# Nanobody design against an Acidobacteriota carrier domain-containing protein

The target was a carrier domain-containing protein from Acidobacteriota.

Target sequence: MNDAFILAGIRDVARKHVGWEGPIEPDMRLVEDLSLDSIKLLTLAIEVENRFQICLDPERDHELITVRDLVAAISHQISDTQKPEEENSHRDTEDTE

Starting nanobody, numbered sequentially: QVQLVESGGGLVQAGGSLRLSCAASGRTFSRSTMGWFRQAPGKEREIVGAILEVFKVTYYADSVRGRVTISRDYAQNTVYLQMNSLKPEDTAVYYCAARGAQDSGGKLVGKERVYWGQGTQVTVSS

In silico complex, binder last:
Amino acid sequence: MNDAFILAGIRDVARKHVGWEGPIEPDMRLVEDLSLDSIKLLTLAIEVENRFQICLDPERDHELITVRDLVAAISHQISDTQKPEEENSHRDTEDTE
Amino acid sequence: QVQLVESGGGLVQAGGSLRLSCAASGRTFSRSTMGWFRQAPGKEREIVGAILEVFKVTYYADSVRGRVTISRDYAQNTVYLQMNSLKPEDTAVYYCAARGAQDSGGKLVGKERVYWGQGTQVTVSS
Repeated sequence: MNDAFILAGIRDVARKHVGWEGPIEPDMRLVEDLSLDSIKLLTLAIEVENRFQICLDPERDHELITVRDLVAAISHQISDTQKPEEENSHRDTEDTE
Repeated sequence: QVQLVESGGGLVQAGGSLRLSCAASGRTFSRSTMGWFRQAPGKEREIVGAILEVFKVTYYADSVRGRVTISRDYAQNTVYLQMNSLKPEDTAVYYCAARGAQDSGGKLVGKERVYWGQGTQVTVSS
């Protein structure tokens, strides 16, 4: 569980699934600085959850404004949700959106 | 066993309204991202709209923006899609989808990507 590892994963998701080719640094704001509209935010959330095998928790971490906020939310869920239920189910073709 | 069950579809004249419901059972989705998708004959499945709780946003596709509203009843574990000013191009099978489930203690569990309902047909006649 390493913030640099999480940030690298966010960068990979943003490049591959959101089409963001610019820098991503902790102080940057998701909407204003990364220009994420609602569909791109949806995509980012889904693909981050897939990448790290987590589910983001709006009761613990909501109103995520900056990249740092997203890193923290991911870190919390990695620490709290360590038991995978089914390892092969996430290769399903049902949802790539 | 998690189940999502859509209802409220049917035949309606252009300009009319329908309210679709998606009831979840087996596990709670009250804090989960939930959304609606549709698939018209010969077309790919497309998102209609979704509620993203962690960002406090609701997304609607451009093709339906201003004509639909997504809402939730957290106590009944149900999400709704209110559709107004329906057009023939809205004809499709509408699917409810949810990510993330909660156990009996409210803890988010599992690595399931998406749970899908079986769909409900909406047909809009001219």

All structures and binding outcomes here were computed, not measured.

## The CDR2 face and CDR3

Round 1 made two CDR2 changes, F55Q and Y59F. Binder Phe55 had rested against target Leu30, Leu41 and Leu64, and binder Tyr59 against target Ser38 and Ile39. The variant was a poorer predicted binder, so the starting design remained the incumbent. No reliable pose emerged. A polar glutamine probably suited the leucine cluster badly, though the missing tyrosine hydroxyl may also have mattered.

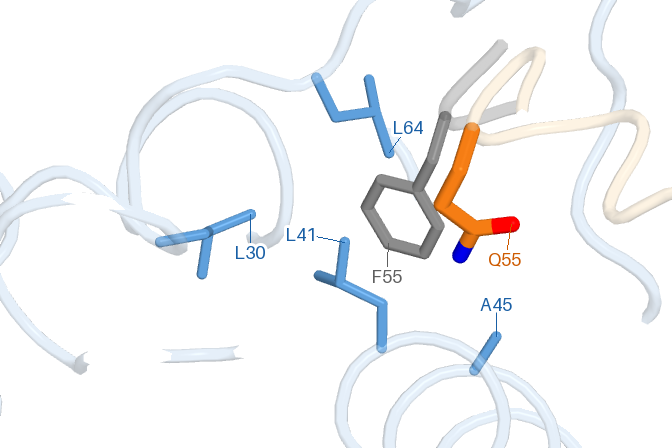
F55Q overlaid on the earlier pose near target Leu30, Leu41 and Leu64, with the old side chain gray, the new one orange and target residues blue. These views use one predicted model apiece and draw its polar contacts as dashes; a bond that most other predictions lack is treated as absent in the text.

Round 2 combined L52I in CDR2 with E112M in CDR3. Binder Leu52 had touched target Leu41 and Leu42, while binder Glu112 had no lasting contact. A large predicted gain made this the new incumbent. In a shifted pose, Ile52 kept only target Leu42, Met112 reached target Glu49 and Cys55, and binder Val57 met target Ser38. Replacing an acid with a flexible nonpolar chain beside a target glutamate plausibly helped, but neither change was tested alone.

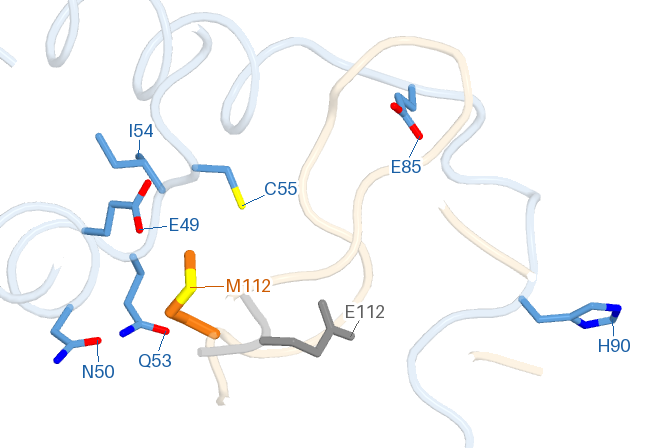
E112M beside target Glu49, Asn50, Ile54 and Cys55.

## CDR1 and CDR2 around target Ser38 and Pro58

In round 3, R31L replaced a CDR1 arginine that had formed salt bridges with target Asp57 and Glu59. The result was a better predicted binder and was carried forward. Leu31 only grazed target Pro58, but the pose moved: binder Ser30 hydrogen-bonded to target Asp57, binder Val54 made a backbone hydrogen bond with target Glu63, and binder Lys107 reached target Asp80. The benefit probably came from this repositioning.

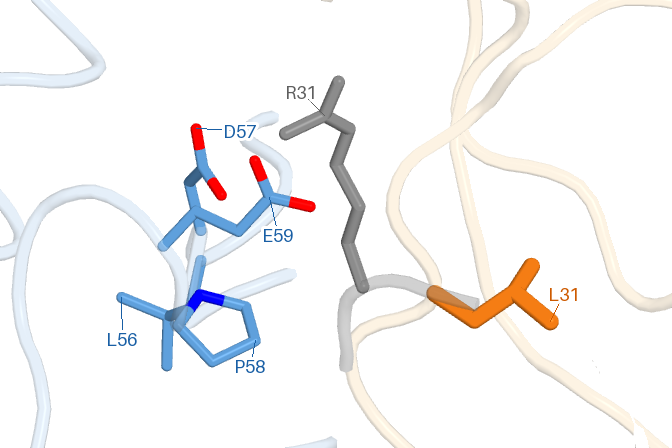
R31L near target Asp57, Pro58 and Glu59.

Round 4 paired Y59N with V114L. Binder Tyr59 had covered target Ser38 and Ile39, whereas Val114 in CDR3 had no steady partner. The predicted loss was large, and the incumbent stayed. The variant could not be placed with confidence. Losing the aromatic ring was a plausible cause, although this round could not separate the changes.

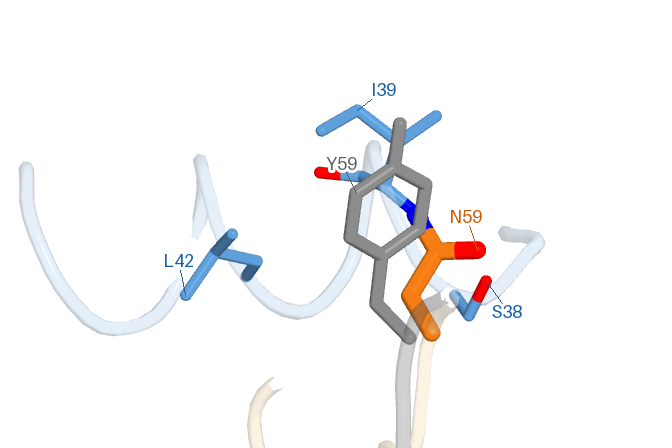
Y59N overlaid on the earlier pose by target Ser38, Ile39 and Leu42.

Round 5 tried S30N and V54P. Binder Ser30 had hydrogen-bonded to target Asp57. Binder Val54 had nestled among target Leu56, Pro58 and Leu64, bonding backbone to backbone with target Glu63 and Leu64. The pair gave a much poorer predicted binder with no dependable pose and was dropped. Proline lacks an amide hydrogen and restricts the backbone, so it may have broken that pairing; the asparagine's share was unknown.

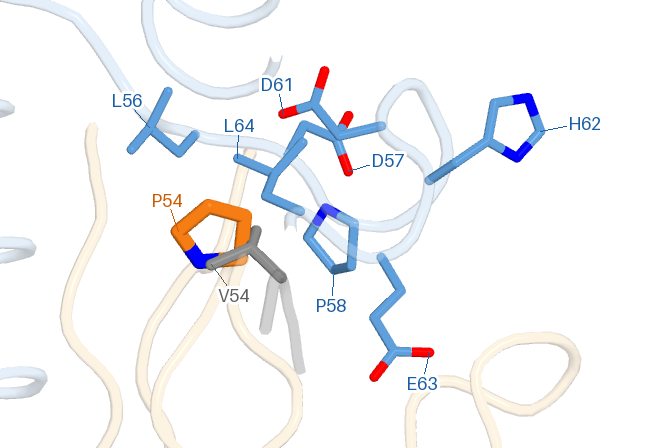
V54P among target Leu56, Pro58, Glu63 and Leu64.

Round 6 brought S30V and E53K, altering the binder serine bonded to target Asp57 and a CDR2 glutamate lying against target Pro58. A predicted loss left the incumbent in place. Both new side chains touched target Pro58, but the bond to Asp57 disappeared, as did the backbone bond from binder Val54 to target Glu63. Those missing hydrogen bonds may explain the decline.

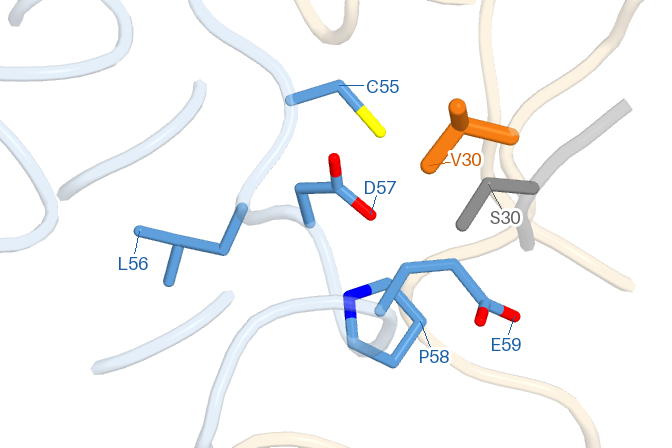
S30V near target Asp57 and Pro58.

Round 7 made S30R and T33I in CDR1, where Ser30 still bonded to target Asp57 and Thr33 only brushed target Leu42. This was a predicted gain, and both changes entered the incumbent. Arg30 lay along target Cys55 and Asp57, forming a salt bridge with the aspartate and hydrogen bonds to the Cys55 backbone and target Gln77. Ile33 settled against target Leu42 and Ile46. A long cation beside an acid and a nonpolar branch on a greasy helix face could each have contributed.

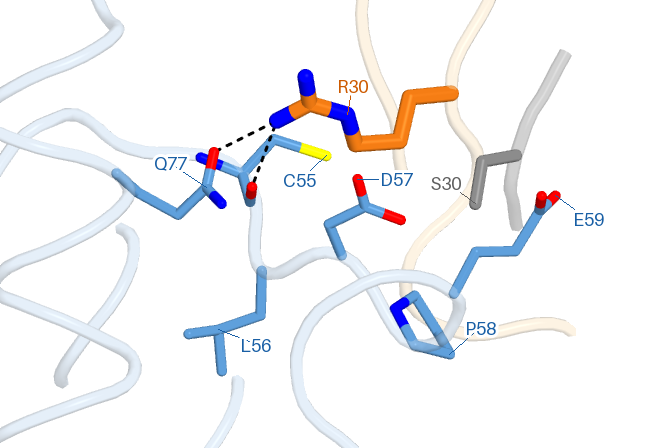
S30R with target Cys55, Asp57 and Gln77.

## The binder's hydrophobic contacts

Round 8 introduced I33S and F55H. Binder Ile33 had touched target Leu42 and Ile46, and binder Phe55 had sat among target Leu30, Leu41, Ala45, Leu64 and Leu70. The variant, a far poorer predicted binder, was set aside. Its pose was uncertain. Both changes put polar groups against nonpolar surfaces, and either could have been costly.

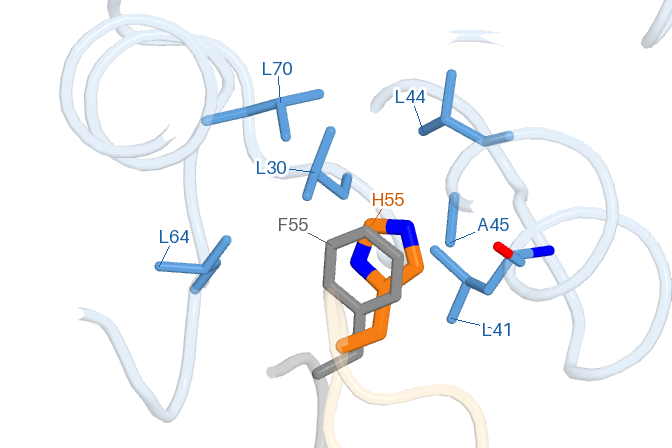
F55H overlaid on the earlier pose among target Leu30, Leu41, Ala45, Leu64 and Leu70.

Round 9 tested Y59I alone, removing the binder ring over target Ser38 and Ile39. The incumbent held, as the predicted loss was large. Ile59 touched target Ser38 and Leu42 but missed Ile39, and in the shifted pose binder Arg30 lost its packing with target Cys55 and Asp57 and its bond to Gln77. Hydrophobicity alone apparently could not replace tyrosine's shape.

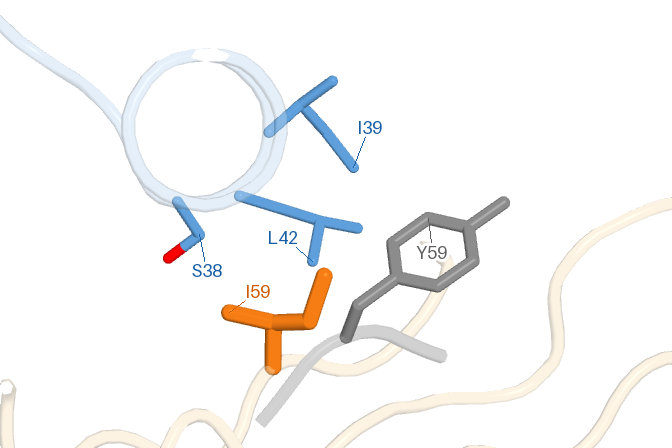
Y59I beside target Ser38, Ile39 and Leu42.

In round 10, Y59N replaced the same tyrosine over target Ser38 and Ile39, now without a companion change. It gave a much poorer predicted binder and was not kept. Asn59 touched both target residues and even hydrogen-bonded to Ser38, so the contacts did not readily explain the result. A small amide may simply have buried less surface than the ring.

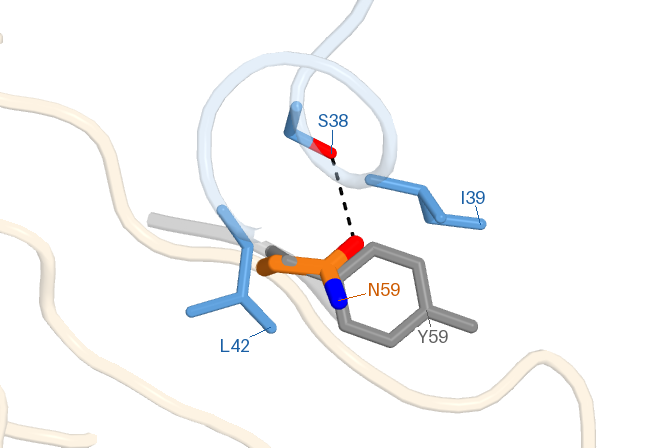
Y59N next to target Ser38, Ile39 and Leu42.

Round 11 put aspartate in place of the binder phenylalanine in the target's leucine cluster, with F55D. A large predicted loss followed, leaving the incumbent unchanged. No convincing pose was found. Burying a charge among leucines is expensive, and all three polar replacements tried here were consistent with a need for a nonpolar side chain.

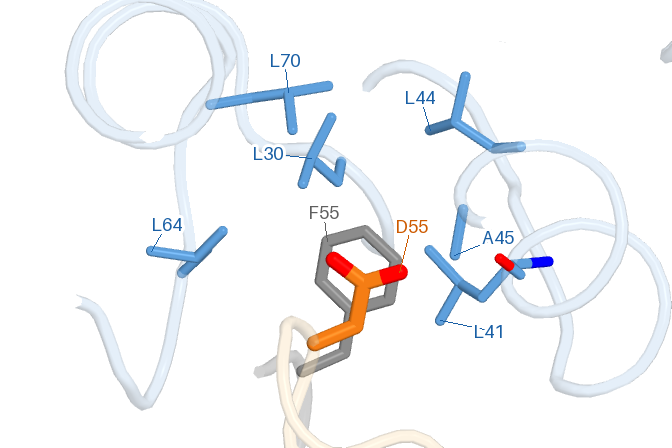
F55D overlaid on the earlier pose among target Leu30, Leu41, Leu64 and Leu70.

## Contacts with the target's acids and Ser38

Round 12 combined R30Y and R99S. Binder Arg30 had engaged target Cys55, Asp57 and Gln77. Arg99 in CDR3 had touched target Ile46, bridged to Glu49 and Asp95, and hydrogen-bonded to Asn50. The variant was a far poorer predicted binder and was discarded. The pose moved, leaving Tyr30 against only target Asp57 and Ser99 with a hydrogen bond to target Glu49. Losing both arginines' salt bridges to this acidic surface was the likely cause.

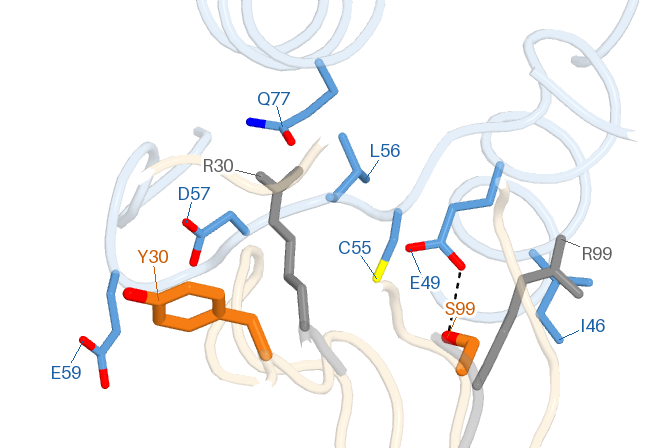
R30Y and R99S near target Ile46, Glu49, Cys55, Asp57 and Gln77.

Round 13 made S32T and Y59R. Ser32 in CDR1 had hydrogen-bonded to target Glu49, while binder Tyr59 had covered target Ser38 and Ile39. The outcome was a large predicted loss, so neither change was kept. As the pose shifted, Thr32 touched target Pro58 instead, Arg59 kept only target Ser38, and binder Arg30 moved toward target Glu59. The result fitted a preference for tyrosine at 59, though threonine may have shared the blame.

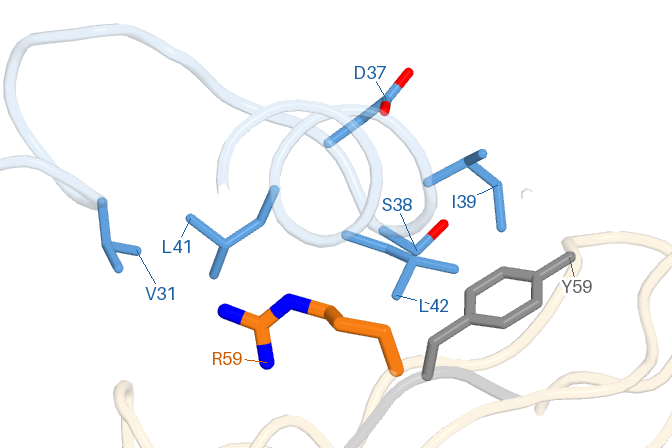
Y59R by target Asp37, Ser38 and Ile39.

## CDR3 along target residues 80–84

Round 14 tried G35N, at a CDR1 glycine without steady contacts, and K107Y, at a CDR3 lysine touching target Asp80 and Gln82. Predicted binding was essentially level, and the incumbent stayed. Asn35 found no partner. In a shifted pose, Tyr107 lay along target Thr81, Gln82 and Lys83, and binder Leu108 made a backbone bond with target Thr81. Extra contacts with this polar, possibly mobile stretch seemed to add little.

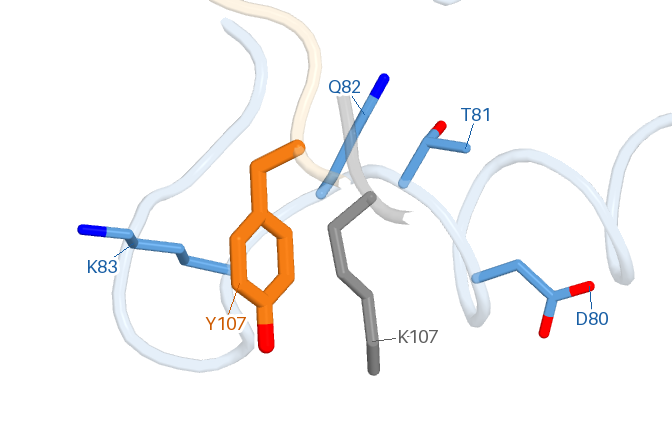
K107Y along target Asp80, Thr81, Gln82 and Lys83.

Round 15's change was G110R, at a CDR3 glycine that had skimmed target Pro84. It brought neither a clear predicted gain nor a loss and was not adopted. Arg110 touched target Thr81 without forming a salt bridge. Binder Ala101 replaced Leu108 against target Cys55, and binder Lys107 left target Gln82, so the exchanges may have cancelled out.

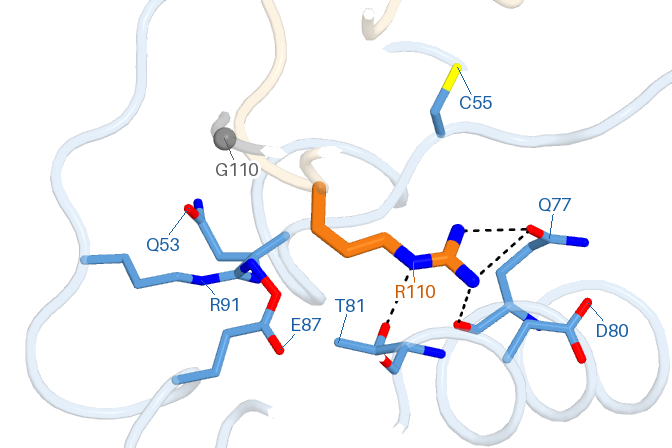
G110R near target Asp80 and Thr81, with the old binder overlaid on the new pose.

## CDR1 beside target Glu49 and Cys55

In round 16, S32W enlarged the binder serine that had hydrogen-bonded to target Glu49. This produced a much poorer predicted binder, and the incumbent remained. Trp32 kept a bond to Glu49 and also touched target Ala45, Cys55, Leu56 and Pro58. However, the pose shifted: binder Arg30 lost its Cys55 packing and Gln77 bond, and binder Ala50 left target Leu42. The bulky ring probably displaced its neighbours.

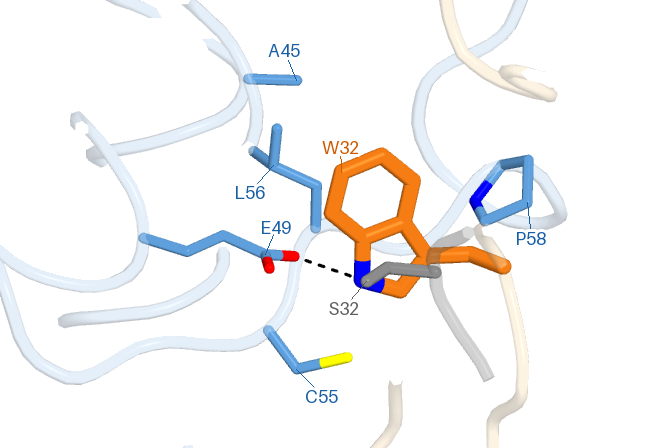
S32W among target Ala45, Glu49, Cys55, Leu56 and Pro58.

Round 17 paired R30S with S32T, changing the binder arginine that held target Cys55, Asp57 and Gln77 and the binder serine bonded to target Glu49. The pair was a predicted loss and was dropped. In a shifted pose, Thr32 kept the Glu49 bond and added target Cys55 and Leu56, while Ser30 made only glancing contacts. The lost arginine network offered the simplest explanation, but threonine's effect was not isolated.

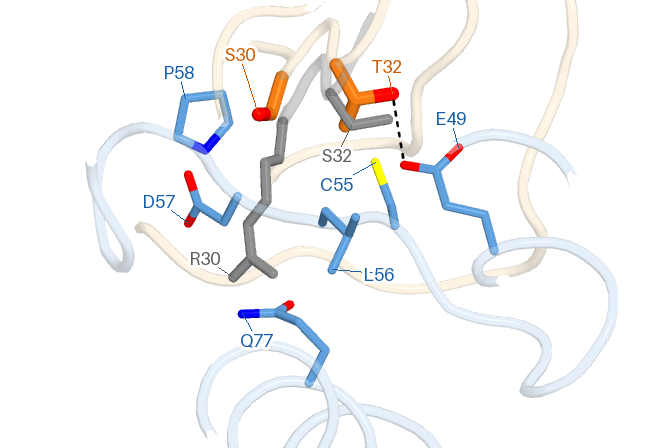
R30S and S32T near target Glu49, Cys55, Asp57 and Gln77.

## What the target favored

The best design was the round 7 incumbent, carrying S30R, R31L, T33I, L52I and E112M. It was a far better predicted binder than the start, with a confidently modelled interface.

Final sequence: QVQLVESGGGLVQAGGSLRLSCAASGRTFRLSIMGWFRQAPGKEREIVGAIIEVFKVTYYADSVRGRVTISRDYAQNTVYLQMNSLKPEDTAVYYCAARGAQDSGGKLVGKMRVYWGQGTQVTVSS

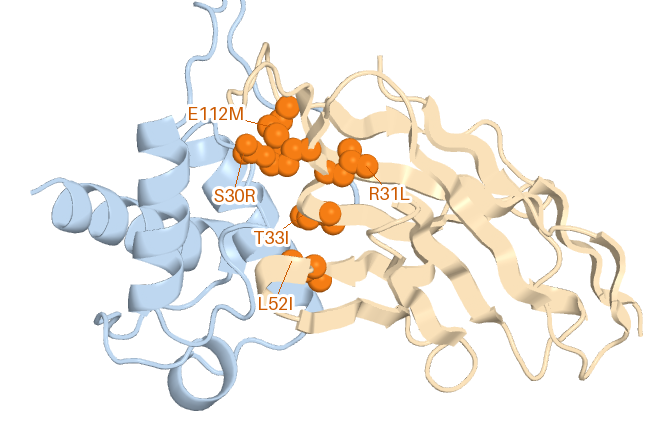
The final complex, with the target pale blue, the binder pale orange and side chains that differ from the start as orange spheres.

The predictions favored a nonpolar core: binder Phe55 in the target's leucine cluster, Tyr59 over target Ser38 and Ile39, and Ile33 and Ile52 against target Leu42. Binder Val54 added backbone pairing with target Glu63 and Leu64, and Met112 covered target Ile54 and Cys55. Around that core they favored binder arginines at 30 and 99, facing target Asp57 and Glu49, and a small serine at 32. Leucine did better than arginine at binder position 31, so salt bridges paid off only selectively.

The clearest things to avoid in the binder were aspartate at 55, isoleucine or asparagine at 59, and tryptophan at 32. Proline at 54 and removal of either arginine also looked unfavorable, though only in paired changes. New contacts with target residues 80–84 brought no predicted benefit.